The binder covers a patch on a response regulator from an unclassified Pseudanabaena, made up of parts of two helices and their neighbouring loops. The binder is a 63-residue miniprotein that faces this surface with two strands and a helix.

Target sequence: MPTPEPSVKRLPIILVVEDAPDNLALIVQIFDGSGYIIQAVHDGIAAMTWLEQNLPDLILLDLSIPAMDGWEVARRVKADRRTADIPIVAITANAMLGDKEAAIAAGCNDYLPKPLDIEQLENRVKYWLSQKSSGDKATSKDLGS

Starting binder: MRSQLYRLDLYKDGESIPVFSLEVLVPATPTADYKISKLARKFEKYYEELEGAKFHMKVIKQN

Predicted complex (target, then binder):
Amino acid sequence: MPTPEPSVKRLPIILVVEDAPDNLALIVQIFDGSGYIIQAVHDGIAAMTWLEQNLPDLILLDLSIPAMDGWEVARRVKADRRTADIPIVAITANAMLGDKEAAIAAGCNDYLPKPLDIEQLENRVKYWLSQKSSGDKATSKDLGS
Amino acid sequence: MRSQLYRLDLYKDGESIPVFSLEVLVPATPTADYKISKLARKFEKYYEELEGAKFHMKVIKQN
């Protein structure tokens, strides 16, 4: 039975894992007014603790967080069937330090370098959220007529 | 497409040392300055509500 209830459709929840208060504030302000709920945590342990009780629609993951490194967070999320389908967009401080390779190995779906490009960040988040919310939508666009 | 780099320095009014400095990239299009100014105002309002003081953002376009 189709659900014609768009008014009960909740706002997307983005878990942001970022320990630097100024970088976190930047992300919050970029998405202010976008219709997303931003849930912030400051390290990998806090991220995993939050995920024990909650499911976000997308994770923005700074790879340089303390306590538990960012790729360990990504690996645990992708290994757990409850959270494995949640898109992870990694944020890297320096792509030349192997962070990209580690993020890919851990199963991150995407990555963005610092300094953040506002439009790239907005578009990547919108893209990954649209993939999750459009589960009945075919993504094949090679239908030549 | 080229991106334009901006530095954002947030000041509490009356102080000469910024609370923080950040770098962000915006696509180098005619709307870049508008987009960054809108972000800067959001920062000012956020910190004004958080701290109960006036703040201003200095936006520095980098070459």

Every structure and every change in binding here comes from computation, not experiment. Each design is compared with the template, the best design so far. Substitutions are always in the binder, and the residues they touch are the target's.

## Design 1: strand and helix

Problem: Binder Glu23 lies against target Pro115, Phe43 against target Ala25, Leu26 and Gln29, and Tyr46 against Gln29. What does E23K+F43M+Y46D do?

Solution: The design is far less likely to bind, by the model, and has no reliable placement on the target. Removing two aromatic rings may strip too much from the helix face, but the charge reversal could also contribute.

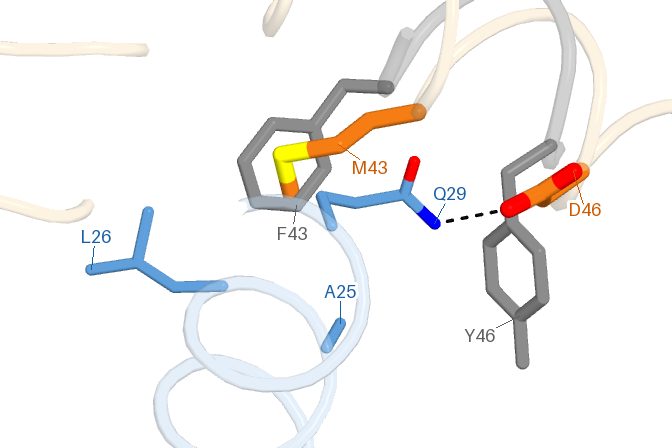
F43M+Y46D beside target Ala25, Leu26 and Gln29, with old side chains gray, new ones orange and target residues blue. In every panel, a dashed line is a polar contact in that particular model; some don't hold up in repeat predictions, and the text doesn't count them.

## Design 2: positions 20 and 39

Problem: Binder Phe20 touches target Asp22, and binder Leu39 touches target Gln29 and Ile30. How does F20W+L39K fare?

Solution: It is predicted to be severely damaging, and no dependable complex emerges. A charge beside the nonpolar Ile30 is a plausible cause, as is the bulk of tryptophan.

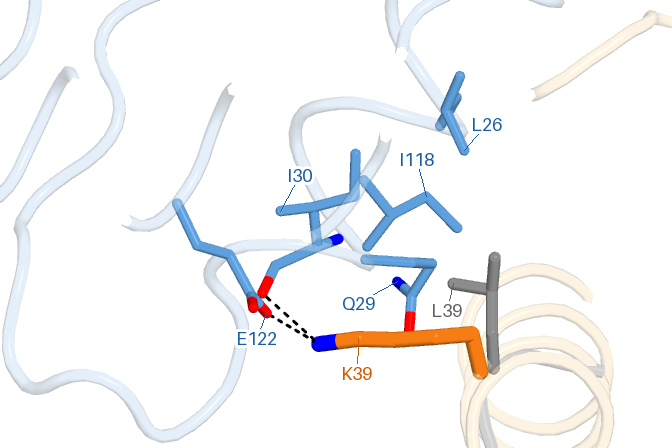
L39K with target Leu26, Gln29, Ile30, Ile118 and Glu122.

## Design 3: positions 3, 26 and 43

Problem: Binder Ser3 hydrogen-bonds to target Asp117, Val26 meets target Ile118, and Phe43 covers target Ala25, Leu26 and Gln29. What follows from S3L+V26I+F43A?

Solution: The modelled interface deteriorates sharply, leaving the binder's position uncertain. Alanine may leave a hollow over the target helix, and leucine cannot replace serine's hydrogen bond.

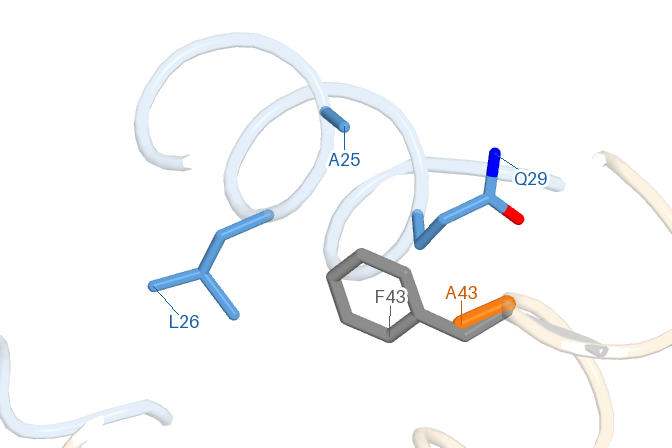
F43A, drawn in the template's pose, with target Ala25, Leu26 and Gln29.

## Design 4: positions 5 and 27

Problem: Binder Leu5 rests on target Pro115, and binder Pro27 on target Glu119. What is the effect of L5F+P27R?

Solution: The pair is predicted to be tolerated, and the template stays. Phe5 keeps the Pro115 contact, while the backbone of Arg27 hydrogen-bonds to Glu119. The contacts do not explain why this bond brings no net gain.

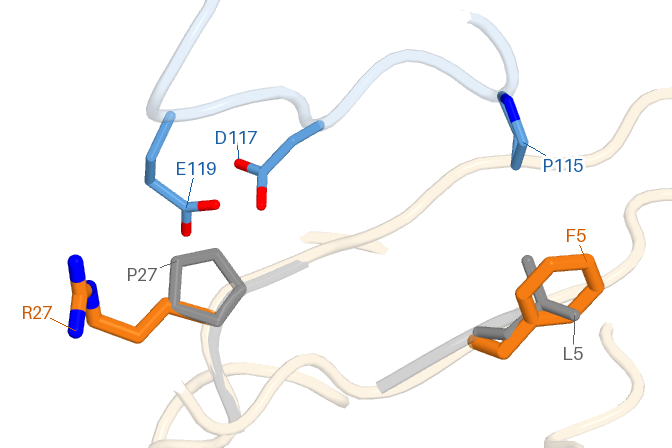
L5F+P27R near target Pro115, Asp117 and Glu119.

## Design 5: positions 5 and 42

Problem: Binder Leu5 touches target Pro115. Binder Lys42 lies along target Gln29 and hydrogen-bonds to the backbone of Gln29 and Asp32. What about L5E+K42N?

Solution: By the model, this design is less likely to bind. Glu5 makes no lasting contact, and Asn42 touches Gln29 without the hydrogen bonds, probably for lack of reach. Either loss could matter.

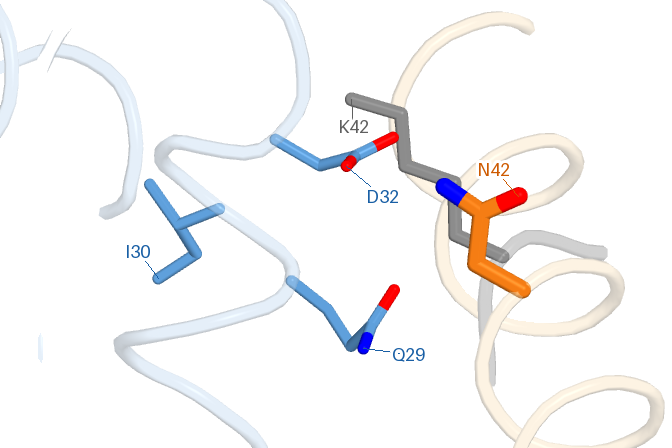
K42N with target Gln29, Ile30 and Asp32.

## Design 6: positions 22 and 42

Problem: Binder Leu22 sits among target Asp22, Asn23 and Leu26, while binder Lys42 bonds to the target backbone at Gln29 and Asp32. How does L22F+K42M compare?

Solution: The modelled interface deteriorates greatly. Phe22 touches only Leu26, Met42 meets Gln29 and Asp32 without hydrogen bonding, and binder Glu23 leaves target Pro115. The ring may displace the strand, and methionine lacks lysine's amino group.

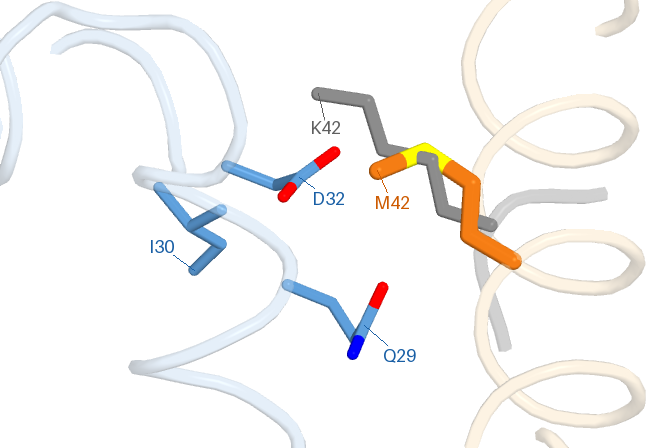
K42M with target Gln29, Ile30 and Asp32.

## Design 7: position 24

Problem: Binder Val24 nestles against target Leu26 and Ile118. What does V24Y do alone?

Solution: This single substitution is predicted to be highly damaging, with no trustworthy bound arrangement. The space between these aliphatic side chains is probably too tight for tyrosine and offers little to its hydroxyl.

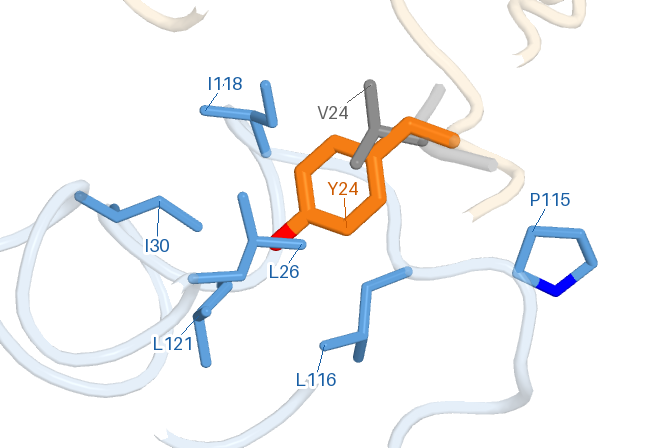
V24Y among target Leu26, Ile30, Pro115, Leu116, Ile118 and Leu121.

## Design 8: positions 3, 39 and 43

Problem: Binder Ser3 bonds to target Asp117, while binder Leu39 and Phe43 together cover target Ala25, Leu26, Gln29 and Ile30. What comes of S3G+L39V+F43H?

Solution: Binding is far less likely, by the model, and the binder finds no convincing position. Shorter valine and more polar histidine may weaken the hydrophobic face, while glycine gives up the hydroxyl.

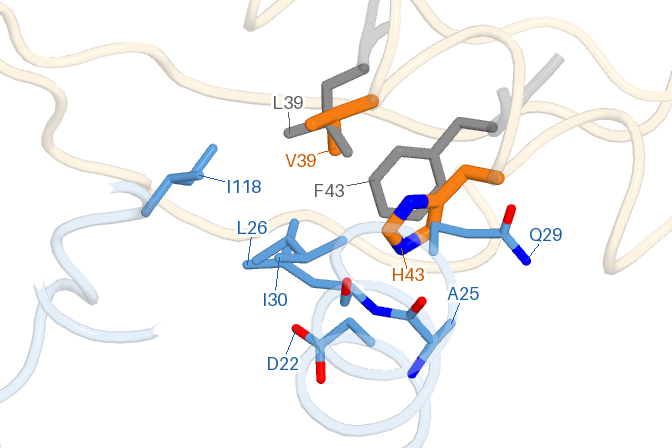
L39V+F43H with target Asp22, Ala25, Leu26, Gln29, Ile30 and Ile118.

## Design 9: position 27

Problem: Binder Pro27 leans on target Glu119. What happens with P27S?

Solution: It is predicted to be advantageous and becomes the template. The backbone of Ser27 hydrogen-bonds to Glu119, probably through the amide hydrogen that proline lacks. Arginine makes this bond too in design 4, where L5F may mask a benefit.

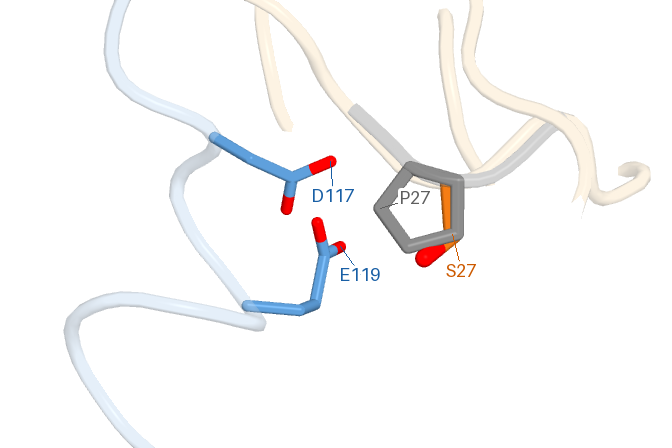
P27S near target Asp117 and Glu119.

## Design 10: positions 25 and 26

Problem: Binder Leu25 touches target Pro115 and Asp117 and pairs backbone to backbone with target Leu116 and Ile118. Binder Val26 touches Ile118. What does L25R+V26T bring?

Solution: The modelled interface improves, and both substitutions carry forward. Arg25 keeps the backbone pairing and the Asp117 contact, and Thr26 hydrogen-bonds to target Glu119, although binder Ser3 loses its bond to Asp117. A hydroxyl and a positive charge both plausibly suit this acidic stretch.

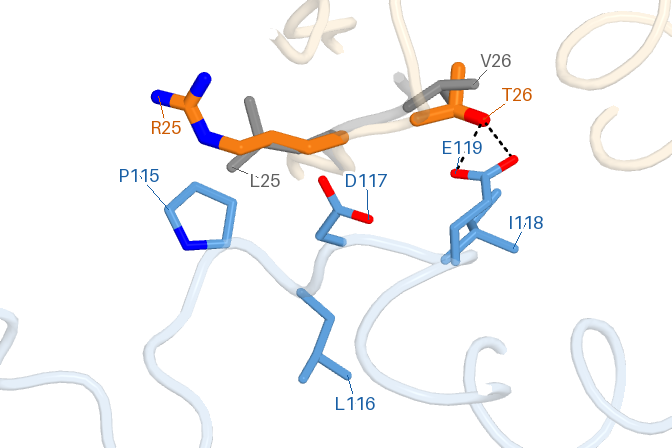
L25R+V26T along target Pro115, Leu116, Asp117, Ile118 and Glu119.

## Design 11: positions 24 and 42

Problem: Binder Val24 contacts target Leu26 and Ile118. Binder Lys42 touches target Gln29 and now forms both a backbone hydrogen bond and a salt bridge with target Asp32. How does V24I+K42D fare?

Solution: The combination is predicted to be damaging. Ile24 additionally reaches target Ile30, but Asp42 retains only Gln29. Replacing attraction to Asp32 with a like charge may outweigh the extra packing.

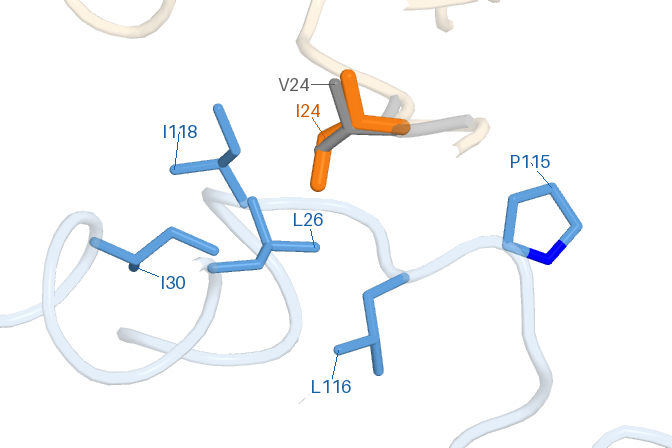
V24I with target Leu26, Ile30, Pro115, Leu116 and Ile118.

## Design 12: positions 3, 27 and 47

Problem: Binder Ser3 only grazes target Asp117, the Ser27 backbone bonds to target Glu119, and Tyr47 rests on target Ala25. What does S3R+S27R+Y47W change?

Solution: By the model, it is about as likely to bind as the template, which is kept. Arg3 forms a salt bridge with Asp117, Arg27 adds packing on Glu119, Trp47 extends to target Pro21, and binder Lys35 meets target Ile118. Why these additions yield no gain is unclear.

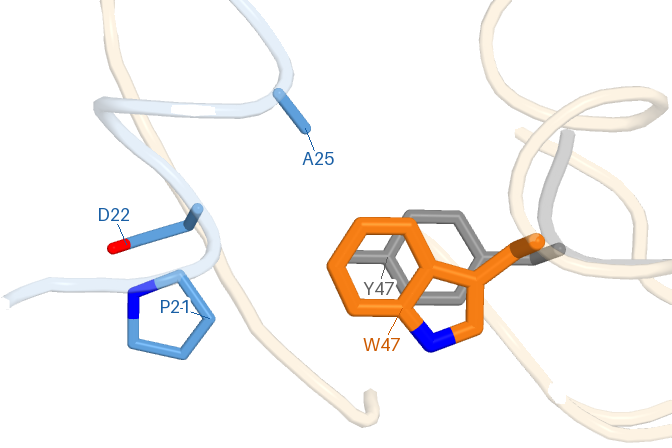
Y47W with target Pro21, Asp22 and Ala25.

## Design 13: positions 3, 43 and 47

Problem: Binder Ser3 brushes target Asp117, Phe43 lies on target Ala25 and Leu26, and Tyr47 on Ala25. What is the result of S3A+F43W+Y47D?

Solution: The modelled interface deteriorates. Ala3 remains marginal, Trp43 adds target Gln29, and binder Leu39 gains target Ile30, but Asp47 has no stable partner. Losing the ring over Ala25 may be the cost, though tryptophan could also crowd the helix.

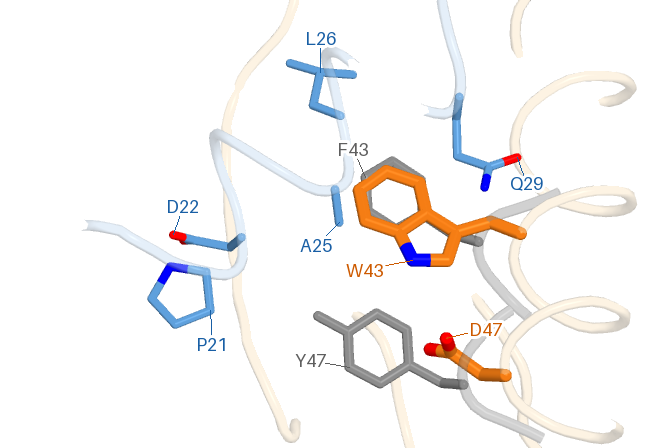
F43W+Y47D with target Pro21, Asp22, Ala25, Leu26 and Gln29.

## Design 14: positions 25 and 27

Problem: Binder Arg25 touches target Asp117 and pairs with the backbone of target Leu116 and Ile118, while binder Ser27 bonds to target Glu119. What does R25L+S27R do?

Solution: It is predicted to be tolerated, without displacing the template. The backbone bonds persist, Leu25 recovers target Pro115, Arg27 lies against Glu119, and binder Ser3 bonds to Asp117 again. This hints that Thr26 drives the gain in design 10, although Arg27 could be compensating here.

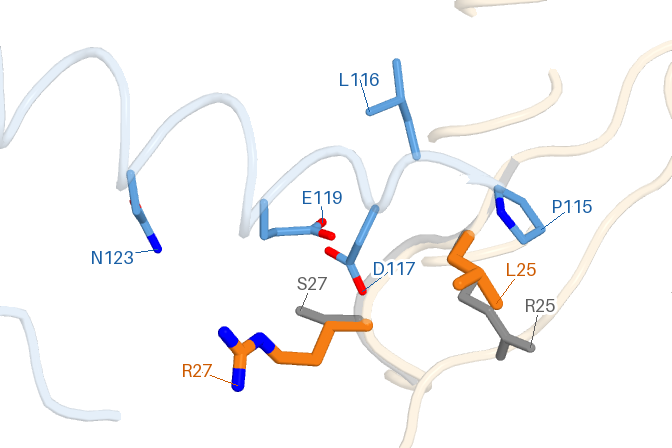
R25L+S27R with target Pro115, Leu116, Asp117, Glu119 and Asn123.

## Design 15: positions 3, 27 and 43

Problem: Binder Ser3 skims target Asp117, Ser27 bonds to target Glu119, and Phe43 contacts target Ala25 and Leu26. How does S3R+S27R+F43I compare?

Solution: This design is more likely to bind, by the model, and becomes the template. The arginines engage Asp117 and Glu119 as in design 12, and Ile43 sits on target Leu26 and Gln29. Binder Leu39 gains target Ile30, and binder Tyr47 hydrogen-bonds to the backbone of target Pro21. Compact isoleucine may let the helix settle better, but design 12 also differs at position 47, so the credit is uncertain.

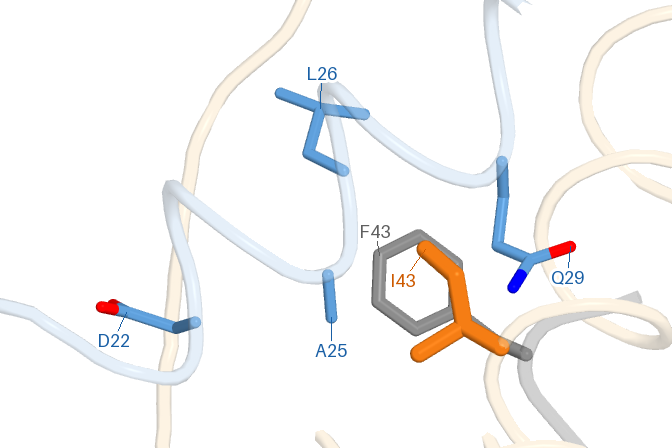
F43I with target Asp22, Ala25, Leu26 and Gln29.

## Design 16: positions 1 and 22

Problem: Binder Met1 has no consistent target contact, and binder Leu22 touches target Asp22 and Leu26. What follows from M1P+L22I?

Solution: The modelled interface holds roughly level, so neither is kept. Pro1 also stays clear of the target, and Ile22 adds target Asn23. A similarly sized aliphatic side chain seems to fill the same space.

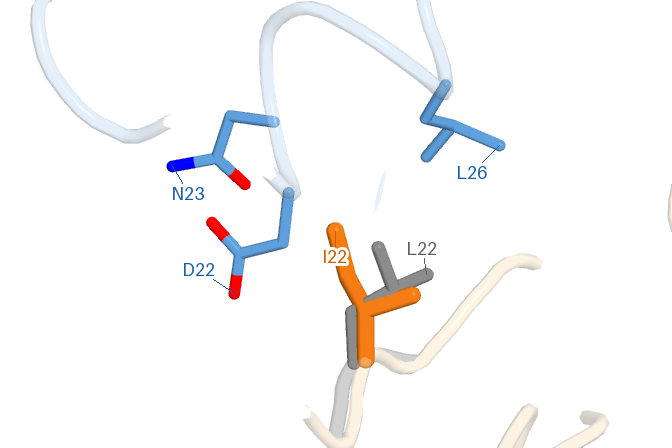
L22I with target Asp22, Asn23 and Leu26.

## Design 17: positions 3 and 47

Problem: Binder Arg3 forms a salt bridge with target Asp117. Binder Tyr47 covers target Ala25 and bonds to the backbone of target Pro21. What about R3M+Y47P?

Solution: The pair is predicted to be very damaging. Met3 touches Asp117 without charge pairing and Pro47 loses contact, although binder Arg25 gains a bond to the backbone of target Pro115. Both losses may count, and proline probably distorts the binder helix too.

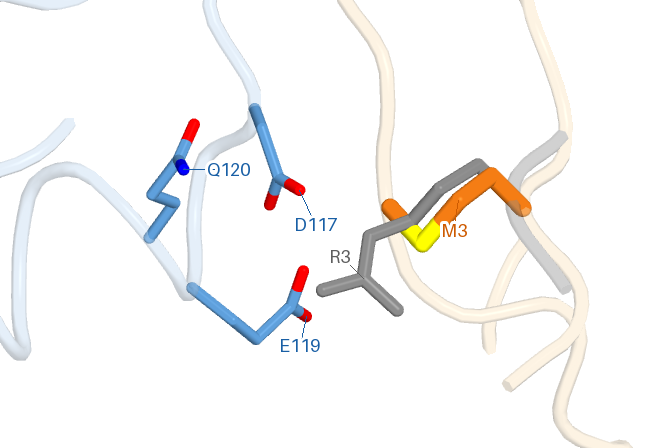
R3M near target Asp117, Glu119 and Gln120.

## Design 18: positions 24 and 42

Problem: Binder Val24 meets target Leu26 and Ile118, and binder Lys42 touches target Gln29 and pairs its charge with target Asp32. What does V24L+K42D do?

Solution: The model makes this design less likely to bind. Leu24 keeps valine's partners, while Asp42 holds Gln29 but loses the salt bridge. K42D, shared with design 11, is the main suspect, though both designs also enlarge position 24.

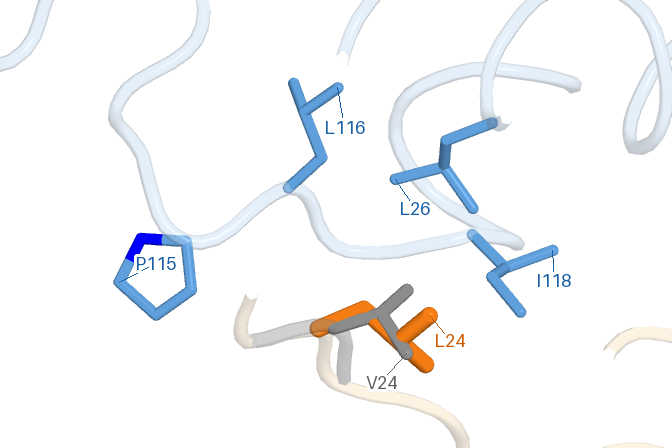
V24L with target Leu26, Pro115, Leu116 and Ile118.

## Design 19: positions 27 and 39

Problem: Binder Arg27 lies against target Glu119 and bonds to it through the backbone. Binder Leu39 spans target Leu26, Gln29 and Ile30. How does R27L+L39E fare?

Solution: The modelled interface deteriorates markedly. Leu27 preserves the Glu119 contacts, but Glu39 touches only Ile30. Binder Lys42 trades its salt bridge for a bond to the Gln29 backbone, and binder Tyr47 releases target Pro21. As in design 2, a charge on this hydrophobic patch probably unsettles the helix.

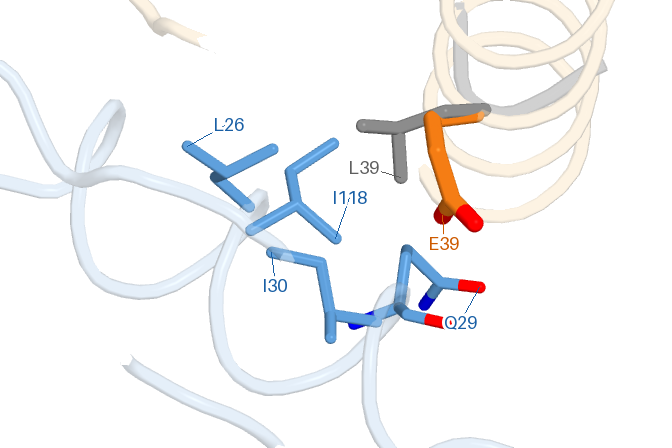
L39E with target Leu26, Gln29, Ile30 and Ile118.

## What the target wants

The best binder is design 15, which carries S3R+L25R+V26T+P27R+F43I and is far more likely to bind than the starting design, by the model.

Final binder: MRRQLYRLDLYKDGESIPVFSLEVRTRATPTADYKISKLARKIEKYYEELEGAKFHMKVIKQN

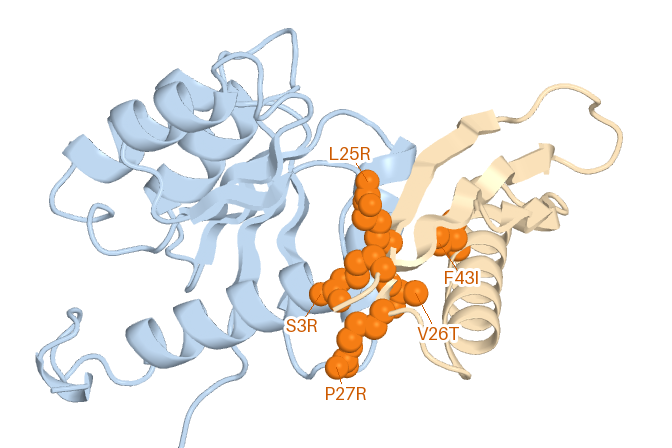
The final complex, with the target pale blue, the binder pale orange and side chains that differ from the start as orange spheres.

The predictions favor a compact aliphatic centre over target Leu26, Ile30 and Ile118: valine at binder position 24, leucine or isoleucine at 22, leucine at 39 and isoleucine at 43. Beside it, the backbone of binder residue 25 pairs with target Leu116 and Ile118, with either leucine or arginine as the side chain.

Around this centre, they favor hydrogen-bond donors and positive charges facing the target's acids: binder Arg3 for Asp117, Thr26 and a free backbone amide at 27 for Glu119, and Lys42 for Asp32. A nonpolar binder residue 5 covers target Pro115, and binder Tyr47 covers target Ala25 while bonding to Pro21.

They disfavor tyrosine at binder position 24 and proline at 27, each judged by a single substitution. From combined substitutions, and so less certainly, they also argue against a charge at 39, a ring at 22, replacing Lys42, and aspartate or proline at 47.